Shaping an antibody against a Pseudomonas BON domain

An aspartate sits in the loop between a helix and a strand of the target, a BON domain-containing protein from the Pseudomonas syringae group. Around it lies a site rich in charged side chains, which the binder, an antibody Fv, meets with both chains. Nothing here was measured: every structure and outcome comes from a predictive model.

Target sequence: MGLDNLLVIRSKVDIQDIKRLIEEALARSSELDPTRIRICADGDQVKLEGTVHRWRERKAVEHIAWAVPGVKHVENHLLIT

Starting design: VH: QVQLVQSGGGVVQPGRSLKLSCLASGYSIEDYHMNWVKQRPGRGLEWIGRIKKGSGETHYNQDFKDRFTISRDKSKNTLYLQMNSLRPEDTAVYYCARLVLNRLSDWGQGTLVTVSS VL: DIQMTQSPSTLSASVGDRVTITCKASENINQFLSWYQQKPGKAPKLLIYGANSLQTGVPSRFSGSGSGTDFTLTISSLQPDDFATYYCGQDSSTSGTFGQGTKVEVK

Predicted complex (target, then binder):
């Protein structure tokens, strides 16, 4: 009874935390300049959209997303320009 | 709590120089891109330039590139705008602002510079 | 350079009105557009980022939409506190641009 309510509450907090945590990690990274990156989080699923300049950056963004606790899937749609 | 506190404005004669300061608290000045923005009285916002997180590389609006220089001092956690060869059209309020990803989420209170003979 | 054009330049409205402000970018900026509010004598305040994401603490009567080159800020029911000047803006790693502003004033 109370367990279902706790799971729902944690799920919502985890979703908001996941996006915020990824954004904070991107913002503080000395290797990345993520001004054209959008993070979409739906549950434990993350989609990365936008552009980067090099393949190393694309990989680094994905790595940061995977490193956030609770992330179970990362869909990388970042384009190199 | 992020806070940007500005100082260094005033009245100066044309042709002179002035250095504006923007003291950051709640984060390390080198961890985010930092910006300067100009607003002439009764006019819109005009981006001057930024100093990039980490590397400290600077980028400027072409209109300011030759006369204005952005720098920072990690030990004082302070952003600077050096303004040289000041003109009457440089009379404005100058804001510092922190770029978080792709938005200017935190702003200083503004510093008035008046260039008058 | 990316240019941002707002319309209208000035808008007269009454409390309770639905207010719509548009911003056009000179090239595709996907969804990377922000909206700022500024009152006289005060610094700008971020309202919306990523075209439609509300900044923390911003009332839900503010909303944003659009992508590509055409963007809209909407105030669903104007309040006395909303008379101000509004700017759209875009920022990349190497540059930034603001629209010219839209002043929302008492009718």
């Amino acid at each position: 009874m109370g367990l279902d309510n706790l799971l729902v509450i944690r799920s919502k907090v985890d979703i908001q935390d996941i996006k915020r945590l990824i954004e904070e990690a991107l913002a503080r990274s000395s290797e990345l300049d993520p001004t054209r990156i959008r993070i979409c989080a739906d549950g434990d699923q993350v989609k990365l959209e936008g552009t980067v300049h090099r393949w190393r950056e694309r990989k680094a963004v994905e790595h940061i997303a995977w490193a956030v606790p609770g992330v179970k899937h990362v869909e990388n749609h970042l384009l190199i320009t | 709590q992020v806070q940007l506190v500005q100082s260094g404005g005033g009245v100066v004669q044309p042709g002179r120089s002035l250095k504006l300061s923007c003291l950051a608290s709640g984060y390390s000045i080198e961890d985010y891109h930092m910006n300067w923005v100009k607003q002439r009285p009764g006019r819109g916002l005009e981006w001057i330039g930024r100093i990039k997180k980490g590397s400290g590389e600077t980028h400027y609006n072409q209109d300011f590139k030759d006369r204005f220089t952005i720098s920072r001092d990690k030990s004082k956690n302070t952003l600077y705008l050096q303004m040289n060869s000041l003109r009457p059209e440089d009379t404005a309020v100058y804001y510092c602002a922190r770029l978080v990803l792709n938005r200017l989420s935190d702003w200083g209170q503004g510093t008035l510079v008046t260039v008058s003979s | 350079d990316i240019q941002m054009t707002q319309s209208p330049s000035t808008l007269s409205a009454s409390v309770g009105d639905r207010v719509t402000i548009t911003c056009k970018a000179s090239e595709n900026i996907n969804q990377f557009l922000s909206w700022y509010q500024q009152k006289p004598g005060k610094a700008p305040k971020l309202l919306i980022y990523g075209a439609n994401s509300l900044q923390t603490g911003v009332p839900s009567r503010f909303s944003g939409s659009g992508s590509g080159t055409d963007f809209t800020l909407t105030i669903s029911s104007l309040q006395p506190d909303d008379f101000a000047t509004y700017y759209c803006g875009q920022d990349s790693s190497t540059s930034g641009t603001f629209g010219q502003g839209t002043k929302v004033e008492v009718k």

Numbering is sequential along each chain. At the start, heavy-chain H33 and K52 and light-chain S93 converge on that aspartate, target D33. Each step makes one or more changes to the incumbent, the best design so far, and is compared with it.

What happens if heavy-chain E57T and N102T are combined with light-chain N52D? The set is predicted to be deleterious. Heavy-chain N102, in CDR-H3, hydrogen-bonds to the backbone of target T35, while the other two positions have no steady contact. The variant cannot be placed reliably, and no single change can be blamed.

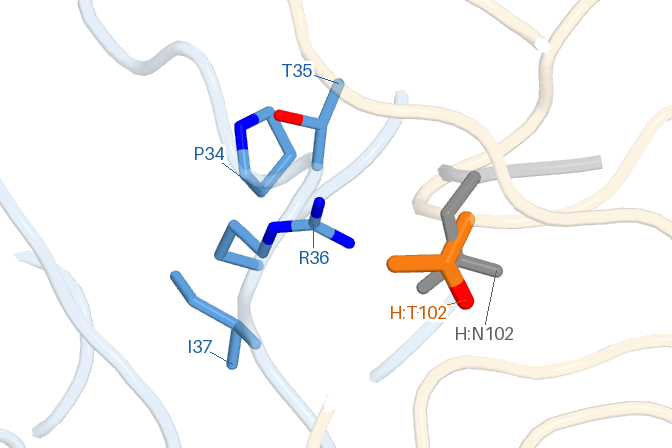
Heavy-chain N102T near target T35, with the old side chain gray, the new one orange and target residues blue. Each close-up shows one of several predicted models, with close polar atoms joined by dashes; the text follows the consensus of the predictions, so the two can differ.

How does heavy-chain K53Y, in CDR-H2, fare? It is predicted to be deleterious. The lysine hydrogen-bonds to the backbone of target L26, A27, S29 and L32, and with tyrosine the pose becomes uncertain. An ammonium group suits the carbonyls exposed at the end of a helix, and a bulky ring probably cannot cap them as well.

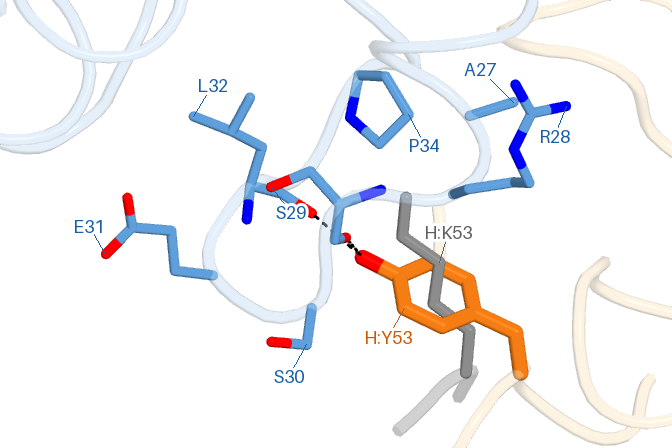
Heavy-chain K53Y beside target A27, S29 and L32.

What about heavy-chain L101F, in CDR-H3? The prediction is deleterious. Leucine nestles against target E23, L26, A27 and P34, whereas the variant has no dependable pose. Phenylalanine is also hydrophobic, so size or shape is the likely problem.

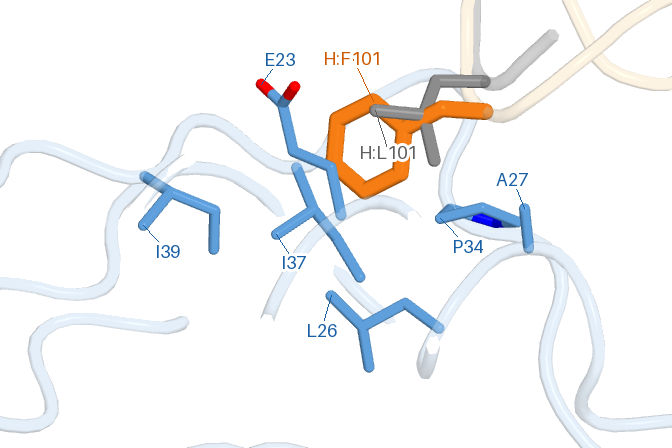
Heavy-chain L101F among target E23, L26, A27 and P34.

What does heavy-chain G54H do to CDR-H2? This change is predicted to be beneficial. Glycine makes no steady contact, but histidine hydrogen-bonds to the backbone of target R28 and rests on S30, while heavy-chain K53 gains packing on target D33. A polar ring seems to suit this loop, and H54 joins the incumbent.

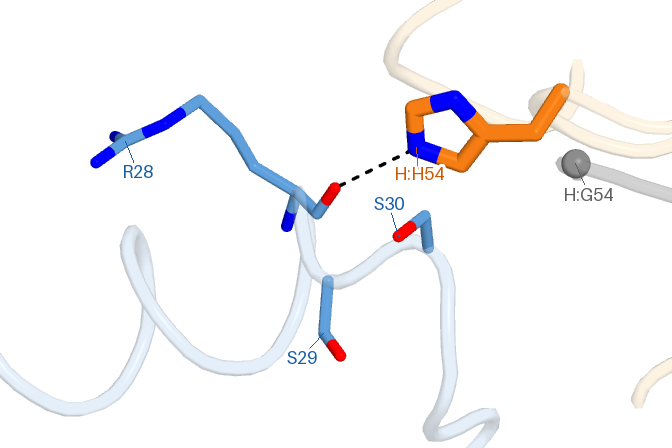
Heavy-chain G54H next to target R28, S29 and S30.

How do heavy-chain D31E and light-chain F32L and S93A fare together? They are predicted to be strongly deleterious. In the incumbent, heavy-chain D31 only grazes target A27 and R28, light-chain F32 lies on target R36 and I37, and light-chain S93 hydrogen-bonds to target D33. No reliable pose remains. Losing the ring or the hydroxyl could matter, but the effects cannot be separated.

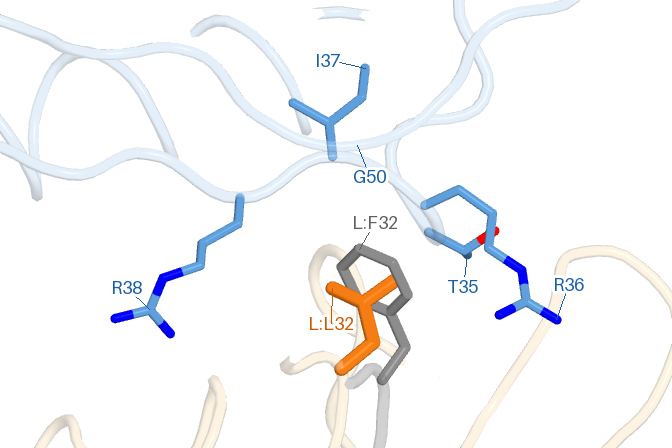
Light-chain F32L near target R36, I37 and R38.

What follows from heavy-chain R103K, in CDR-H3? The swap is predicted to be beneficial, and it is carried forward. Lysine keeps the salt bridge to target E23. Elsewhere, heavy-chain Y32 gains hydrogen bonds to target R28 and the E24 backbone, and heavy-chain K53 gains packing on target A27. The smaller charged group may let the heavy chain settle better against the helix.

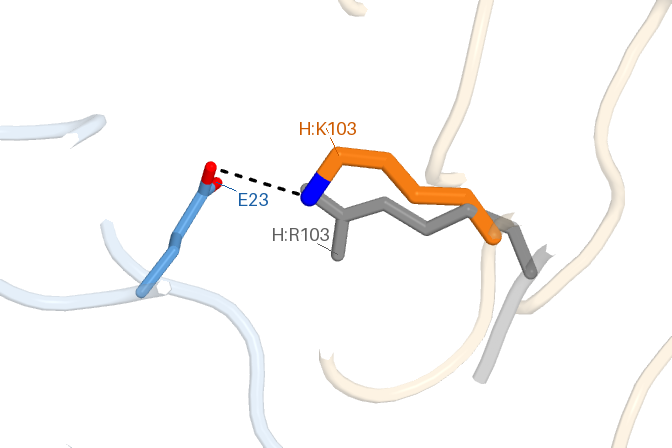
Heavy-chain R103K facing target E23.

And heavy-chain Y32I, in CDR-H1? Its predicted effect is strongly deleterious. Tyrosine lies across target E24, A27 and R28 and makes the hydrogen bonds just described. Isoleucine has neither the flat ring nor the hydroxyl, which may be why the variant finds no convincing pose.

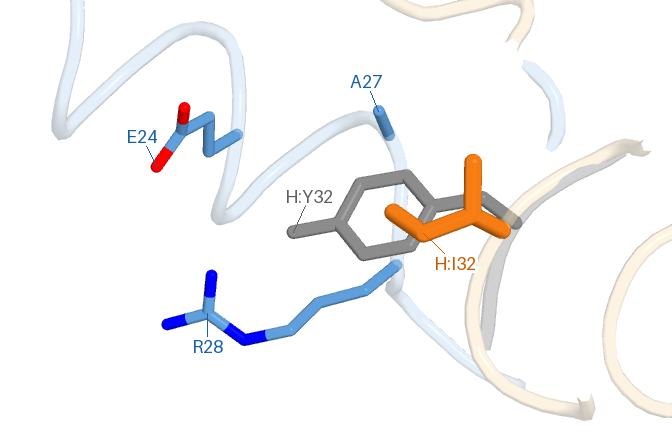
Heavy-chain Y32I, laid onto the earlier design's pose, near target E24, A27 and R28.

What if heavy-chain H33E and L101F arrive with light-chain I29Y? The combination is predicted to be strongly deleterious, and the pose is uncertain. Heavy-chain H33 hydrogen-bonds to target D33, so glutamate would put like charges together. However, L101F already hurts alone, and light-chain I29, though without steady target contact, may support its own loop. The blame stays undivided.

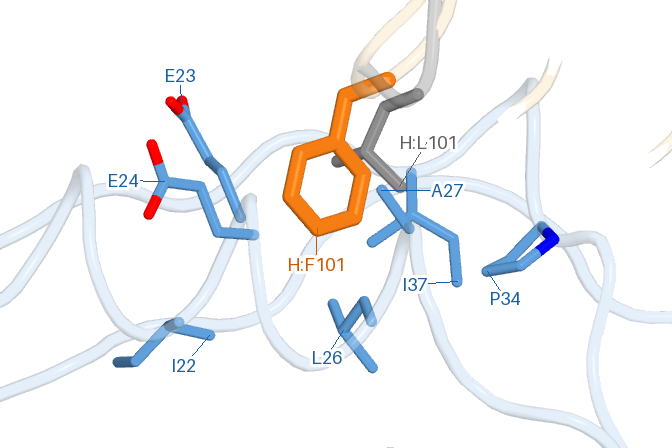
Heavy-chain L101F, laid onto the earlier design's pose, near target E23, L26, A27 and P34.

How much does light-chain Y49F, in the framework, matter? It is predicted to be strongly deleterious. Tyrosine leans on target K19 and hydrogen-bonds to E23, while phenylalanine hardly reaches either. Heavy-chain Y32 also loses its hydrogen bonds, and heavy-chain K53 its packing on target R28. The hydroxyl appears to steady this incumbent's whole pose.

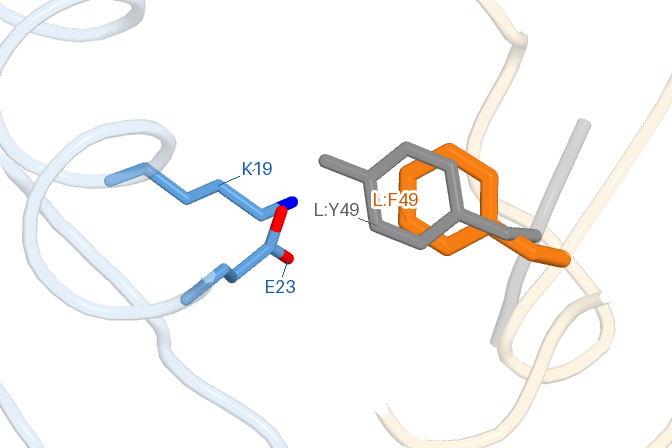
Light-chain Y49F beside target K19 and E23.

What comes of light-chain L54R, in CDR-L2? It is predicted to be neutral, and the incumbent stays. Neither side chain makes steady contact with the target, so the added charge apparently has no partner.

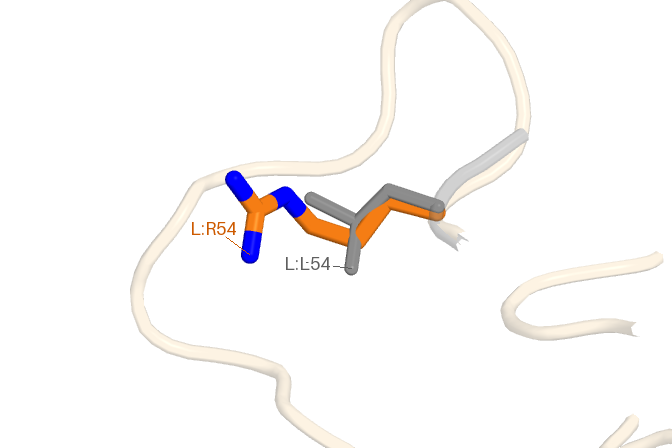
Light-chain L54R, with no target residue close enough to be drawn.

Where does heavy-chain H54S lead? The model predicts a deleterious effect. Serine still touches target S30 but loses the hydrogen bond to the R28 backbone. Heavy-chain K53 gains packing on target S29, while light-chain F32 loses it on target R38. Histidine's reach probably explains its advantage over both serine and glycine.

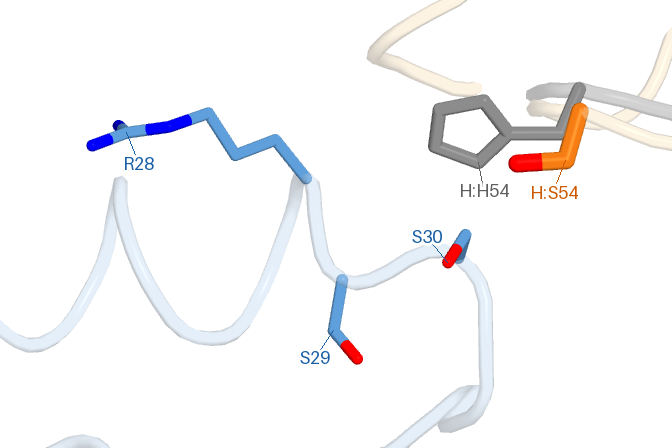
Heavy-chain H54S next to target R28, S29 and S30.

How does heavy-chain Y32V compare? It is predicted to be strongly deleterious, with no trustworthy pose. Like isoleucine, valine cannot supply tyrosine's hydrogen bonds or its broad cover of target E24, A27 and R28. Hydrophobicity alone seems insufficient here.

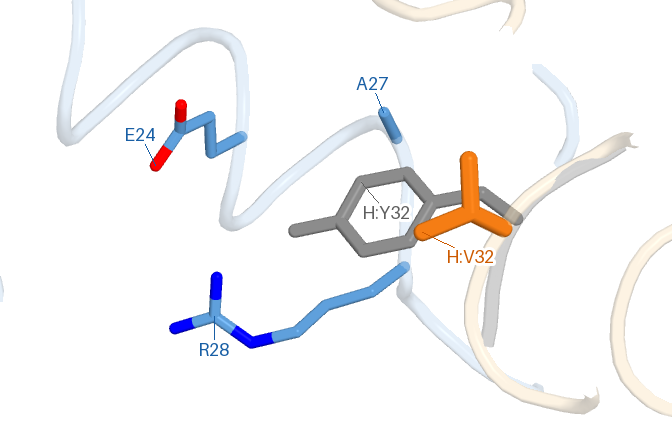
Heavy-chain Y32V, laid onto the earlier design's pose, near target E24, A27 and R28.

What does heavy-chain L101R bring? A strongly deleterious effect is predicted, and the binder cannot be placed with confidence. Although target E23 is nearby, leucine's other neighbours, target L26, A27 and P34, are nonpolar. Taken with phenylalanine, this suggests a snug hollow that resists larger side chains and probably charge too.

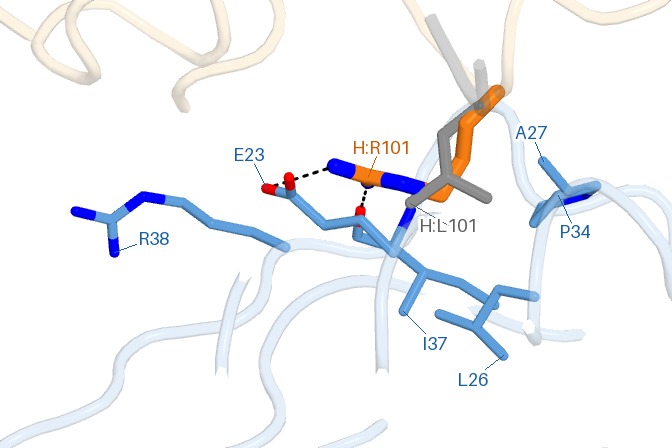
Heavy-chain L101R among target E23, L26, A27 and P34.

What about light-chain F32P, in CDR-L1? This is predicted to be strongly deleterious. Phenylalanine spreads over target R36, I37 and R38, and the variant has no reliable pose. An aromatic face suits arginine side chains, whereas proline offers little surface and may distort the loop.

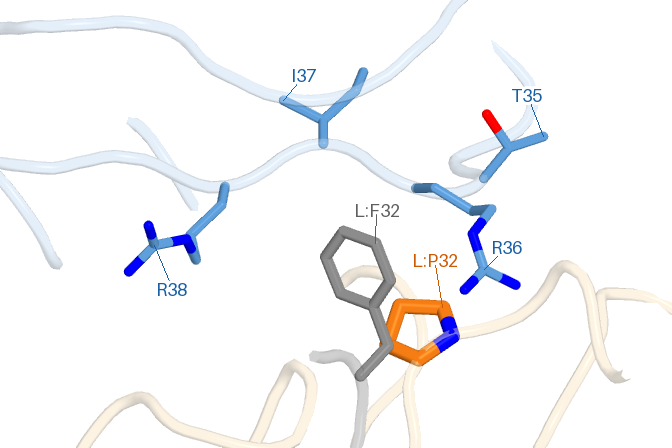
Light-chain F32P near target R36, I37 and R38.

What is the effect of light-chain N30D, in the same loop? It is predicted to be beneficial. Asparagine has no steady contact, but aspartate lies against target R36 and forms a salt bridge with it. That charge pair seems to outweigh the packing light-chain F32 loses on target R38, and D30 enters the incumbent.

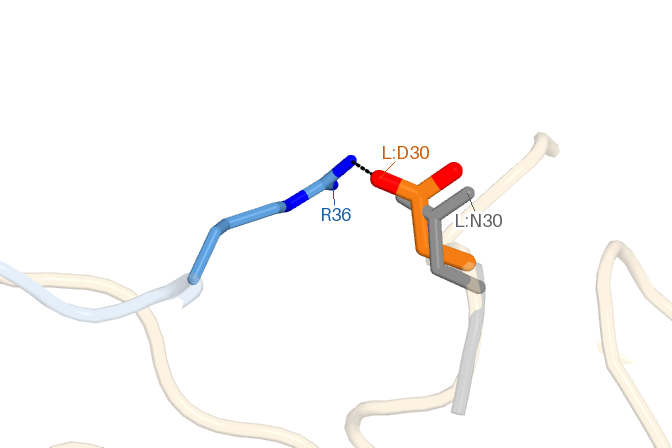
Light-chain N30D facing target R36.

What happens when heavy-chain N102T joins light-chain G50P and N52D? Together they are predicted to be beneficial, and all are kept. Heavy-chain T102 trades a backbone hydrogen bond for packing on target T35. In CDR-L2, P50 presses on target R38, which glycine only brushed, and D52 turns a hydrogen bond with R38 into a salt bridge. Light-chain F32 regains target R38 and heavy-chain K53 forms a salt bridge with target D33, while light-chain Y49 loses its contacts with target K19 and E23. Enclosing R38 may drive the gain, but no change is isolated. N102T and N52D also belonged to the deleterious first step, so their companions or the background evidently matter.

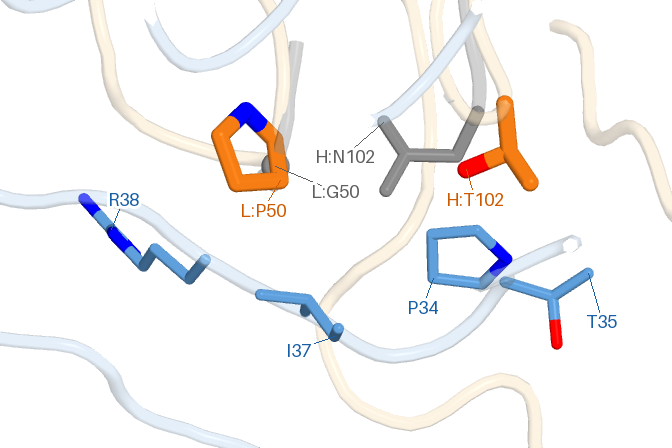
Heavy-chain N102T and light-chain G50P near target T35, I37 and R38.

The best design carries heavy-chain G54H, N102T and R103K and light-chain N30D, G50P and N52D. It is predicted to be far better than the start, with a confidently modelled interface.

Final design: VH: QVQLVQSGGGVVQPGRSLKLSCLASGYSIEDYHMNWVKQRPGRGLEWIGRIKKHSGETHYNQDFKDRFTISRDKSKNTLYLQMNSLRPEDTAVYYCARLVLTKLSDWGQGTLVTVSS VL: DIQMTQSPSTLSASVGDRVTITCKASENIDQFLSWYQQKPGKAPKLLIYPADSLQTGVPSRFSGSGSGTDFTLTISSLQPDDFATYYCGQDSSTSGTFGQGTKVEVK

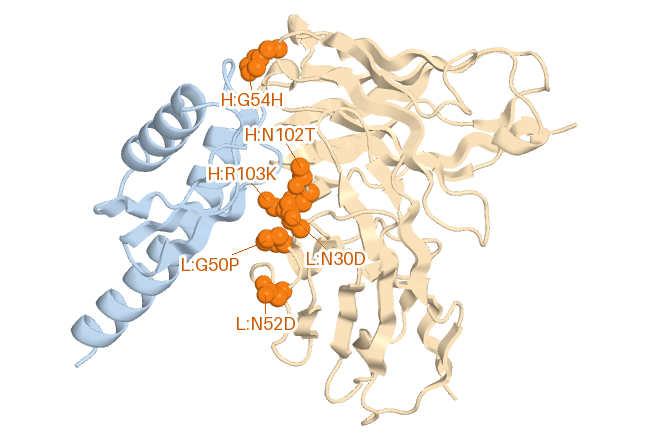
The final complex, with the target pale blue, the binder pale orange and the side chains that differ from the start as orange spheres.

Along the target's helix, the predictions favor heavy-chain tyrosine at 32 over target E24, A27 and R28, leucine at 101 against target L26 and A27, and lysine at 103 for target E23. At the loop, they favor heavy-chain K53 and H54 bonding to the backbone, with heavy-chain H33 and K52 facing target D33. Target R36 and R38 are best met by light-chain F32 and aspartate at 30, with light-chain P50 and D52 and heavy-chain T102 supported only as a set.

The predictions argue against branched aliphatic residues at heavy-chain 32, tyrosine at heavy-chain 53, very small residues at heavy-chain 54, bulk or positive charge at heavy-chain 101, and proline at light-chain 32. They also favor keeping the hydroxyl of light-chain Y49, although its target contacts are absent from the final model.